Editing a minibinder against a Companilactobacillus dehydratase

A tryptophan, the only one in the chain, sits in a phenylalanine-rich loop of the target, beta-hydroxyacyl-ACP dehydratase from Companilactobacillus. A 78-residue minibinder was modelled against the surface around it. Every structure and binding outcome described here was computed rather than measured.

Target sequence: MTTKPENLIPQRYPFEFIDKFVRVEAGVEASAIKLISINEWFFSQDNPNNLIVPRPFVIEMMAQTGVGAILSLHEGENLNVFFGGIRNAMFFKDIVPGDVLNITVKMKKIKGKVGLGSGIVLRNEVVICKADLIFIIEG

Starting binder sequence: DEDVYTFSATLTYDEDEDTLTLTLTYDPDDDEPLELYFEMSKTIRLPSGRRARVTMSFYRNKNGEIVKTKREYQFLKN

This is the structural model for those sequences.
Amino acid sequence: MTTKPENLIPQRYPFEFIDKFVRVEAGVEASAIKLISINEWFFSQDNPNNLIVPRPFVIEMMAQTGVGAILSLHEGENLNVFFGGIRNAMFFKDIVPGDVLNITVKMKKIKGKVGLGSGIVLRNEVVICKADLIFIIEG
Amino acid sequence: DEDVYTFSATLTYDEDEDTLTLTLTYDPDDDEPLELYFEMSKTIRLPSGRRARVTMSFYRNKNGEIVKTKREYQFLKN
Repeated sequence: MTTKPENLIPQRYPFEFIDKFVRVEAGVEASAIKLISINEWFFSQDNPNNLIVPRPFVIEMMAQTGVGAILSLHEGENLNVFFGGIRNAMFFKDIVPGDVLNITVKMKKIKGKVGLGSGIVLRNEVVICKADLIFIIEG
Repeated sequence: DEDVYTFSATLTYDEDEDTLTLTLTYDPDDDEPLELYFEMSKTIRLPSGRRARVTMSFYRNKNGEIVKTKREYQFLKN
């Protein structure tokens, strides 16, 4: 495991949407995994036969992964990083209990107070979701 | 085969309440009221050393789908 938990946990994970970081390359890329359990709180009790991960939570998984890539770049600077927006989200497949998701966010540009990242979610090697992510860096 | 979805994203800061809010709405239906389905809060310490109460709120449409999230950082003082 290549994560830096002390620098990431207090800000990044008030509410956990990923299970762990697999790789973090400061300011360049982060990868994480999420195992989809039948016990996830976001599965609706009203529709027990329709256990599909809500698409906004997939966006949160990518957002938290991207925050990690940026926070690792500013290690020791004590800067805050917030998920600030998205563009061009594409969802190709539904996600169900039993799925193992590989989430990668590559930073396209970090300039001033703004980070732009490209997120991808894979199940095995099948593309599930892609999105462009916007991050705000506050010192 | 592929679905392109539109998110409406709004990031606002309220100076009087010292609160940063990100709202994401997924393919919103026109004028449909949304139901607050789930909300959770936790106080955290940010990397800057500043504390914030973070609230995440999840809203569902009439079909039971979660289509809106709100994340709110209320920054705390001494």

Each candidate was made from the working design, the best so far, and compared with it. Edited positions belong to the binder, and the residues they touch belong to the target.

The first candidate was D3E+L11V+Y37D+I66T. Asp3 had a backbone hydrogen bond with target Phe91, Leu11 lay against Ile136, Tyr37 grazed Ser44 and Gln45, and Ile66 covered Pro54 and Phe57. The calculation disfavored the set. Glu3 and Asp37 made no stable contact, Val11 hardly reached the target, and Thr66 kept only Pro54. These scattered losses probably added up.

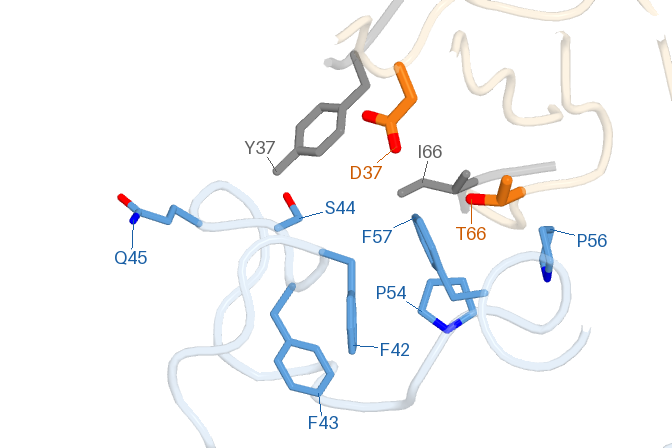
I66T and Y37D near target Ser44, Gln45, Pro54 and Phe57, with old side chains gray, new ones orange and target residues blue. Here and below, any dashes link polar atoms that lie close in one sampled model; only those that persist from model to model count as bonds in the text.

Y26E replaced a second-strand tyrosine that leaned on target Arg55 and hydrogen-bonded to it. The edit was predicted to improve binding and entered the working design. Glu26 formed a salt bridge with this helical arginine, and charge pairing probably suited it better than a neutral hydroxyl. Binder Leu24 also shifted from target Phe83 toward Pro56 and Ile59.

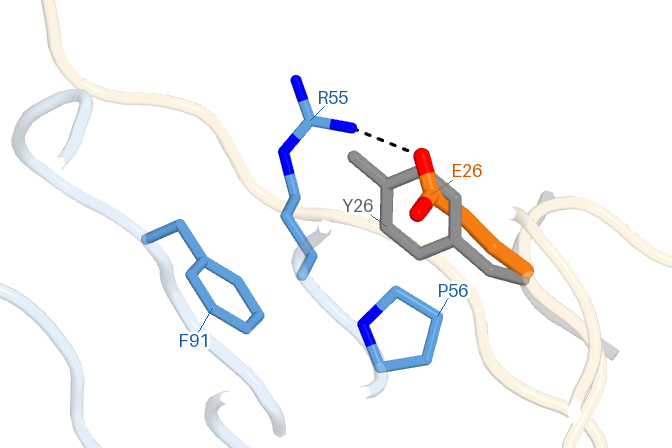
Y26E beside target Arg55, Pro56 and Phe91.

In F38K+I44E+R45T+N63D, the original Phe38 rested on target Trp41, Ile44 rested on Pro14, Arg45 brushed Gln11, and Asn63 had no lasting partner. The calculation favored this candidate, which became the working design. Lys38 still lay along Trp41, as a lysine's hydrocarbon stem can, while Glu44 and Thr45 made only glancing contacts and Asp63 none. The contacts did not explain the gain.

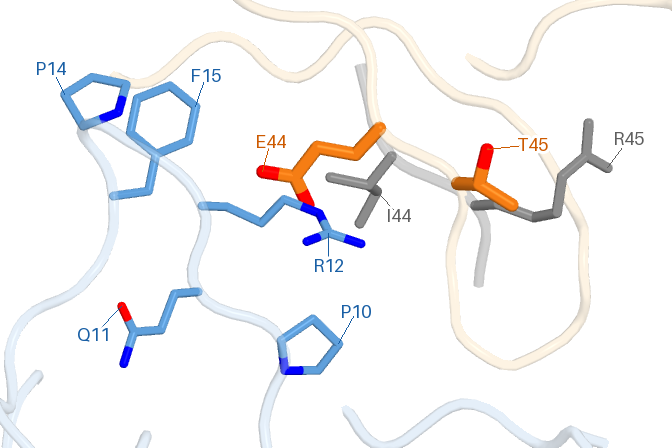
I44E and R45T near target Gln11, Arg12, Pro14 and Phe15.

L11Q+L24H+R71Y altered Leu11, on target Gly84 and Ile136; Leu24, on Pro56, Ile59 and Glu60; and Arg71, salt-bridged to Glu60. Binding was predicted to be greatly impaired. Gln11 retained Ile136, His24 moved to Phe83 and Ile86, and Tyr71 offered Glu60 a neutral hydrogen bond. Polar groups on a greasy surface and the lost charge pair were both plausible causes.

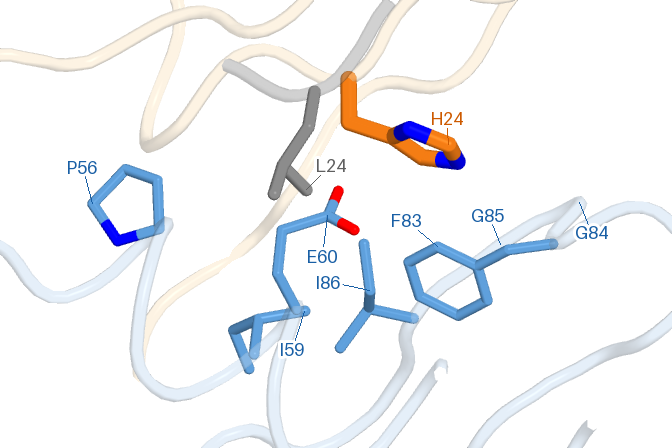
L24H among target Pro56, Ile59, Glu60, Phe83 and Ile86.

S48D changed a loop serine that hydrogen-bonded to target Asn80, partly through the backbone. It was disfavored by the calculation. Asp48 preserved those bonds but sat near target Glu138, so repulsion between the acids may have been responsible.

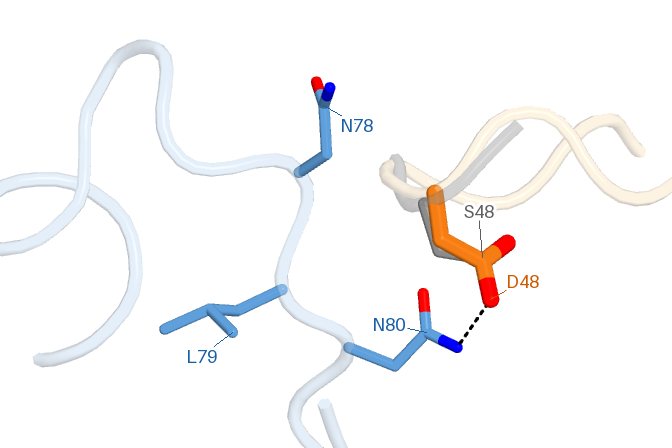
S48D beside target Asn78, Leu79 and Asn80.

L20Y put an aromatic ring in place of a second-strand leucine lying on target Phe82. Predicted binding was essentially unchanged, and the edit was not kept. Tyr20 touched both Phe82 and Glu138, while a salt bridge from binder Arg50 to Glu138 disappeared, perhaps offsetting any gain.

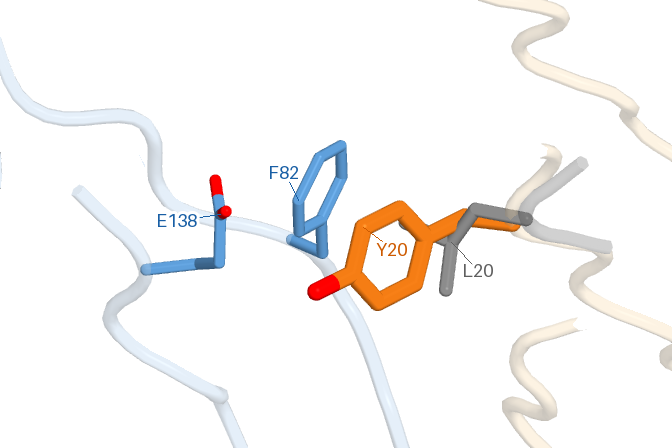
L20Y with target Phe82 and Glu138.

L20E gave the same leucine's place on Phe82 to an acid. The calculation strongly disfavored it. No reliable bound arrangement emerged, so its contacts could not be read. A carboxylate would presumably sit poorly between a hydrophobic ring and the negative charge of target Glu138.

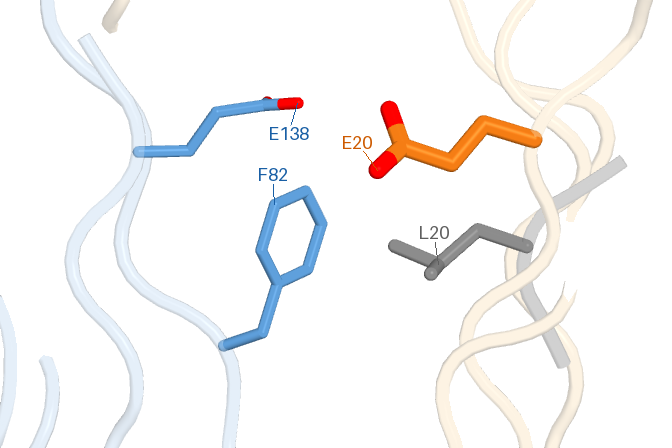
L20E, laid onto the earlier design's pose, with target Phe82 and Glu138.

Next came S8L+F58A+T69I. Ser8 skimmed target Ile86, Phe58 lay against Trp41 and Phe57, and Thr69 hydrogen-bonded to Glu60. Together the edits were predicted to improve binding, and all were carried forward. Leu8 remained marginal, Ala58 still touched both rings, and Ile69 settled against Pro56, Phe57 and Glu60. A smaller side chain may have made room for isoleucine to cover the target helix, although neither change was tested alone.

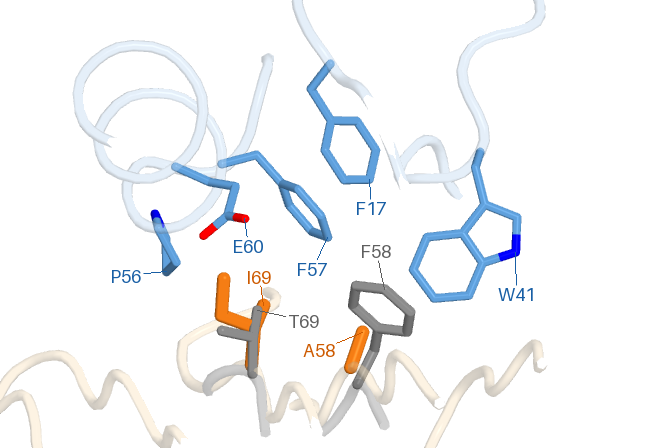
T69I and F58A against target Trp41, Pro56, Phe57 and Glu60.

The candidate K38R+P47I+M56Y+Y73I involved Lys38, now hydrogen-bonded to the backbone of target Trp41 and Phe43; Pro47, on Tyr13 and Leu71; Met56, on Phe15, Phe17 and Trp41; and Tyr73, on Phe82. It was heavily disfavored by the calculation. Tyr56 added a hydrogen bond to Glu60, but Arg38 lost Phe43, Ile47 left its partners, and Ile73 lost steady contact. The neighboring binder residues Leu46 and Ser48 also let go of Asn80, suggesting that their loop had been displaced.

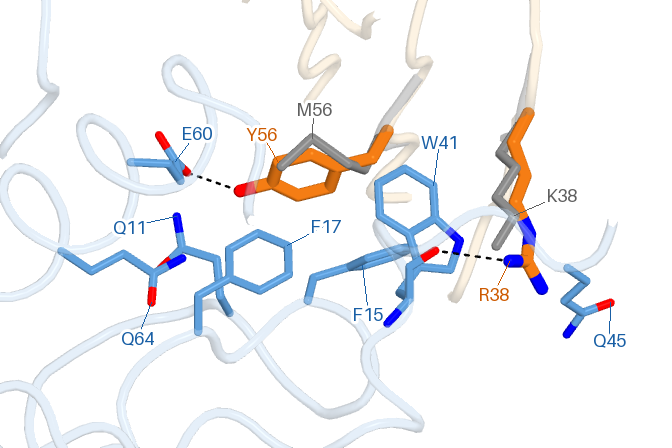
M56Y and K38R near target Phe15, Phe17, Trp41 and Glu60.

D3Y+A9I+V54D replaced Asp3, which met target Phe91 and Phe92; Ala9, over Phe83 and Gly85; and Val54, on Pro14 and Phe15. The edits were predicted to impair binding severely. Tyr3 kept the backbone bond and Ile9 spread along the target strand, but binder Leu11 and Leu24 lost contacts there, and Asp54 kept only Phe15. Isoleucine may have wedged the surfaces apart, or the acid may have been costly beside a phenyl ring.

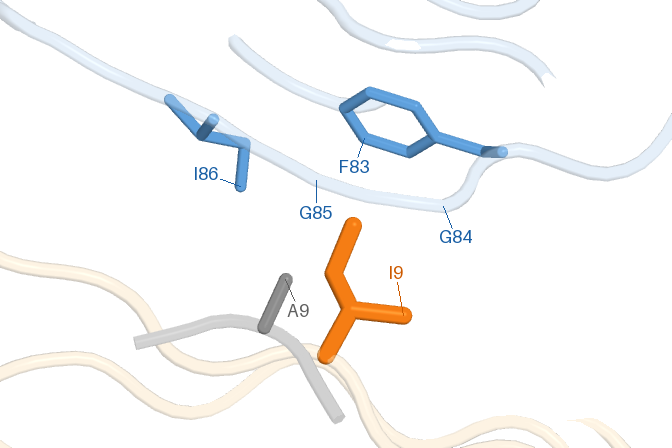
A9I over target Phe83, Gly84, Gly85 and Ile86.

V4M+F7A+K38A+R50T included Phe7, nestled among target Arg55, Pro56, Ile59, Ile86, Ala89 and Phe91. Val4 touched Met90, Lys38 held the Trp41 loop, and Arg50 had no steady partner. The calculation disfavored the combination by a wide margin. Ala7 only grazed Ile86, Met4 left Met90, Ala38 lost the hydrogen bonds, and Thr50 stayed free. Binder Tyr5 moved toward the vacancy, and the salt bridge to target Arg55 broke. Removing the ring from its hydrophobic pocket was the likeliest cause, though it was not isolated.

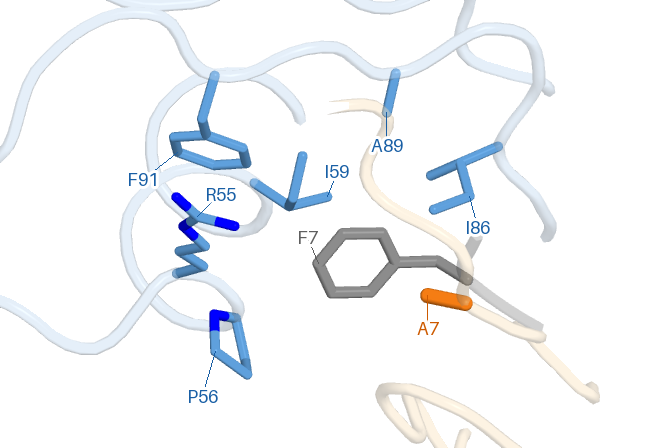
F7A among target Pro56, Ile59, Ile86, Ala89 and Phe91.

In Y37F+K38E+S48D+M56R, Tyr37 had touched target Ser44 and bonded to the Gln45 backbone, Lys38 had held the Trp41 loop, Ser48 had bonded to Asn80, and Met56 had lain on Phe15, Phe17 and Trp41. A large impairment of binding was predicted. Phe37 and Glu38 lost their hydrogen bonds, Asp48 kept its own, and Arg56 abandoned the aromatic cluster. The loss exceeded that of S48D alone, plausibly because arginine suited the rings poorly and glutamate could not donate bonds to backbone carbonyls.

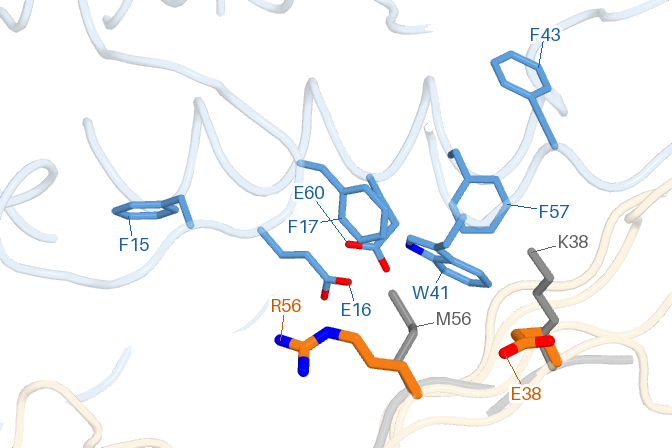
M56R and K38E near target Phe15, Phe17, Trp41 and Phe43.

M40F+L46T+S48Y changed Met40, on target Phe15 and Trp41; Leu46, on Tyr13, Asn80 and Phe82; and Ser48, the hydrogen-bonding partner of Asn80. This candidate was strongly disfavored by the calculation. Phe40 additionally reached Pro14, but Thr46 had no persistent contact and Tyr48 merely rested on Asn80. The loop seemed to have lost both its hydrophobic and its polar hold.

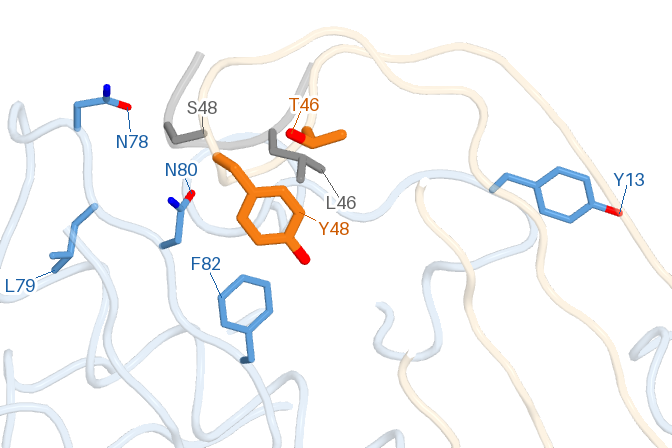
S48Y and L46T near target Tyr13, Asn80 and Phe82.

L22M exchanged a second-strand leucine on target Phe83 for a more flexible side chain. The calculation was indifferent, and leucine stayed. Met22 touched the same ring, which apparently accepted either hydrophobic shape.

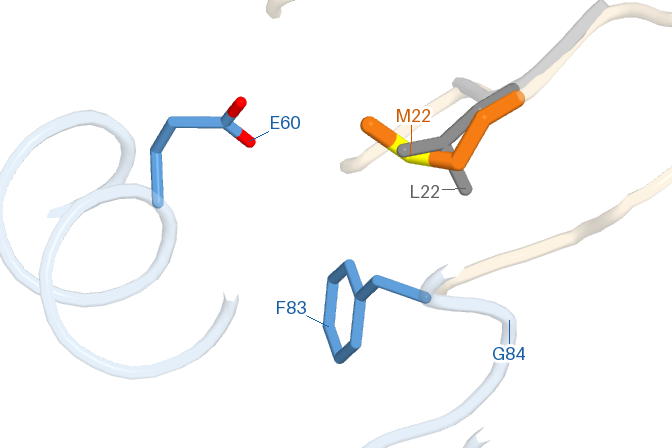
L22M beside target Phe83 and Gly84.

With E44Q+S48D+R60K, the residues replaced were Glu44, on target Pro14; Ser48, bonded to Asn80; and Arg60, salt-bridged to Asp46. The set was predicted to impair binding. Gln44 bonded to the Pro10 backbone, Asp48 lost the backbone bond to Asn80, and Lys60 found no stable partner. Since S48D had been disfavored alone, the other edits could not be blamed with confidence.

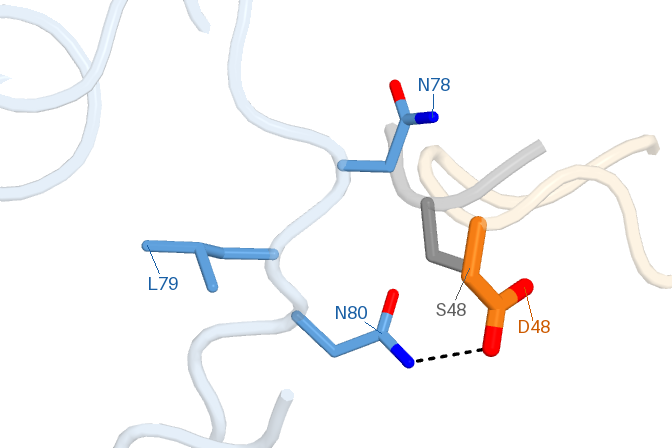
S48D next to target Asn78, Leu79 and Asn80.

M56L placed a branched side chain where the fourth-strand methionine met target Phe15, Phe17 and Trp41. Predicted binding stayed about level, so methionine was retained. Leu56 reached the same rings, suggesting that hydrophobic bulk mattered more than sulfur.

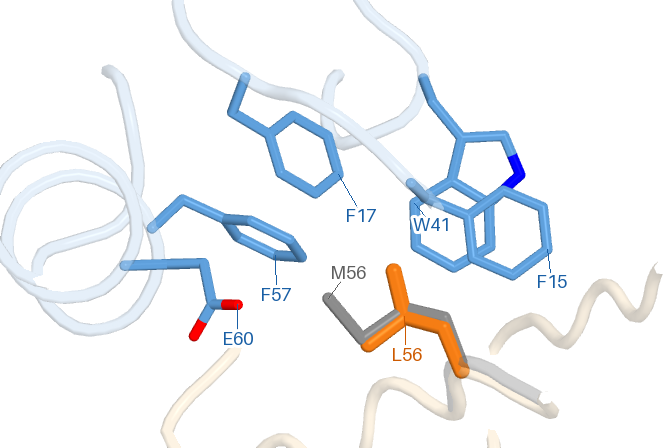
M56L against target Phe15, Phe17 and Trp41.

L11Y+E26K+E44M altered Leu11, on target Gly84 and Ile136; Glu26, paired with Arg55; and Glu44, on Pro14. The calculation disfavored it sharply. Tyr11 gained Phe82 and a hydrogen bond to Glu138, and Met44 added Arg12 and Tyr13, but Lys26 put a positive charge against Arg55. That reversal probably contributed, as may the loss of target Phe83 by binder Ala9 and Leu22.

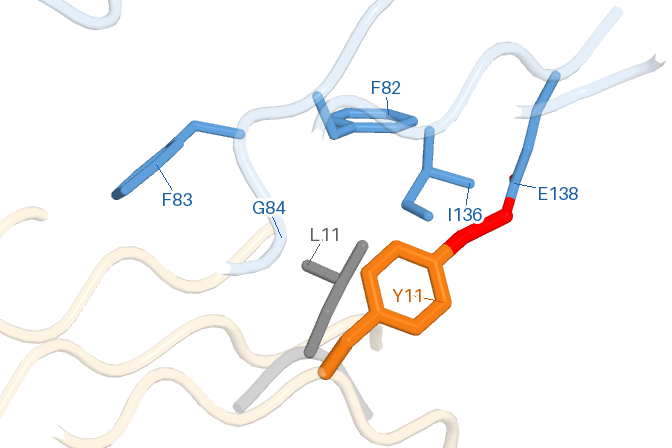
L11Y near target Phe82, Gly84, Ile136 and Glu138.

Y37F removed the hydroxyl of a third-strand tyrosine that touched target Ser44 and bonded to the Gln45 backbone. It made no appreciable difference to predicted binding and was set aside. Phe37 stayed on Ser44. Both the hydrogen bond and the salt bridge from binder Arg60 to target Asp46 vanished, so neither appeared essential.

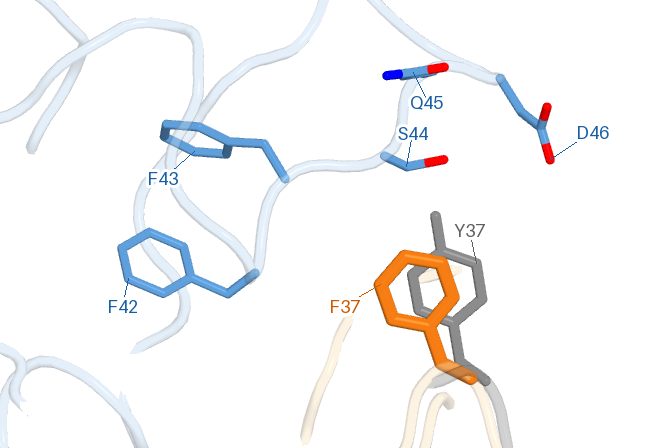
Y37F beside target Ser44, Gln45 and Asp46.

L20K introduced a positive charge at the leucine on target Phe82. The calculation rated it about equal to the working design, which stood. Lys20 kept the ring contact and formed a salt bridge with Glu138. Tolerance of both lysine and tyrosine suggested that glutamate had suffered from its negative charge more than from polarity.

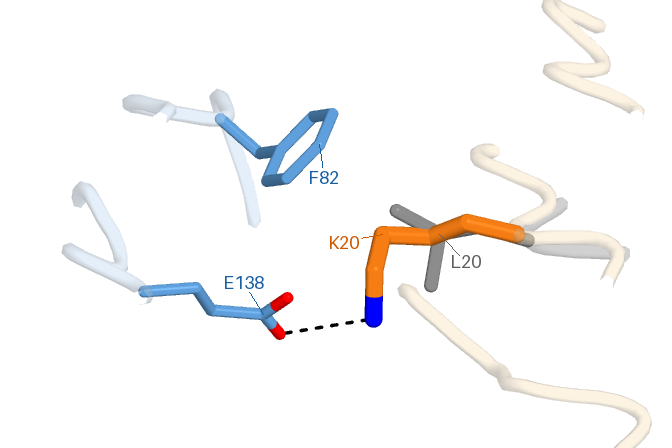
L20K with target Phe82 and Glu138.

The best design overall carried Y26E, F38K+I44E+R45T+N63D and S8L+F58A+T69I. The calculation strongly favored it over the start and modelled its interface with confidence.

Final binder sequence: DEDVYTFLATLTYDEDEDTLTLTLTEDPDDDEPLELYKEMSKTETLPSGRRARVTMSAYRNKDGEIVKIKREYQFLKN

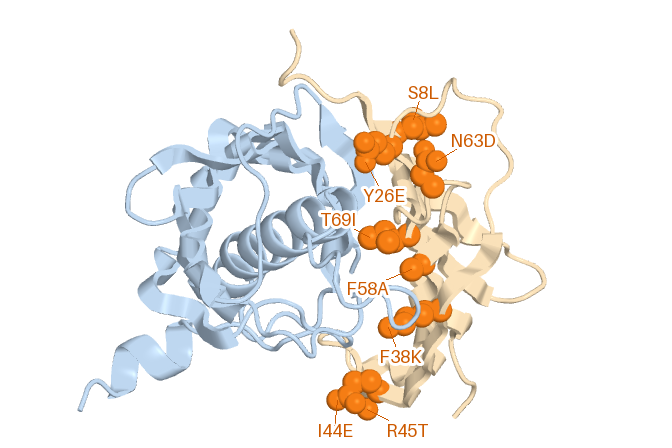
The whole final complex, with the target pale blue, the binder pale orange and side chains that differ from the start as orange spheres.

The predictions favored a broad hydrophobic face with well-matched charges. In the best model, binder Phe7 filled the pocket around target Ile59 and Phe91, methionine at position 56 (or equally leucine) met Phe15, Phe17 and Trp41, and Ile69 beside a small Ala58 covered Phe57. Binder Ala9, Leu11, Leu22, Leu24, Leu46 and Tyr73 lined the target strands. Among polar partners, the predictions favored an acid at position 26 for target Arg55 and serine over aspartate at 48 for Asn80. Binder Arg71, paired with Glu60, and Lys38, on the Trp41 loop, also seemed worth keeping.

The clearest things to avoid were acids at binder positions 20 and 48, near target Glu138. Less certainly, because the edits came in groups, the predictions disfavored shrinking Phe7 or Leu46, enlarging Ala9, putting charges at 54 or 56, and facing target Arg55 with lysine. Extra contacts alone did not ensure better predicted binding.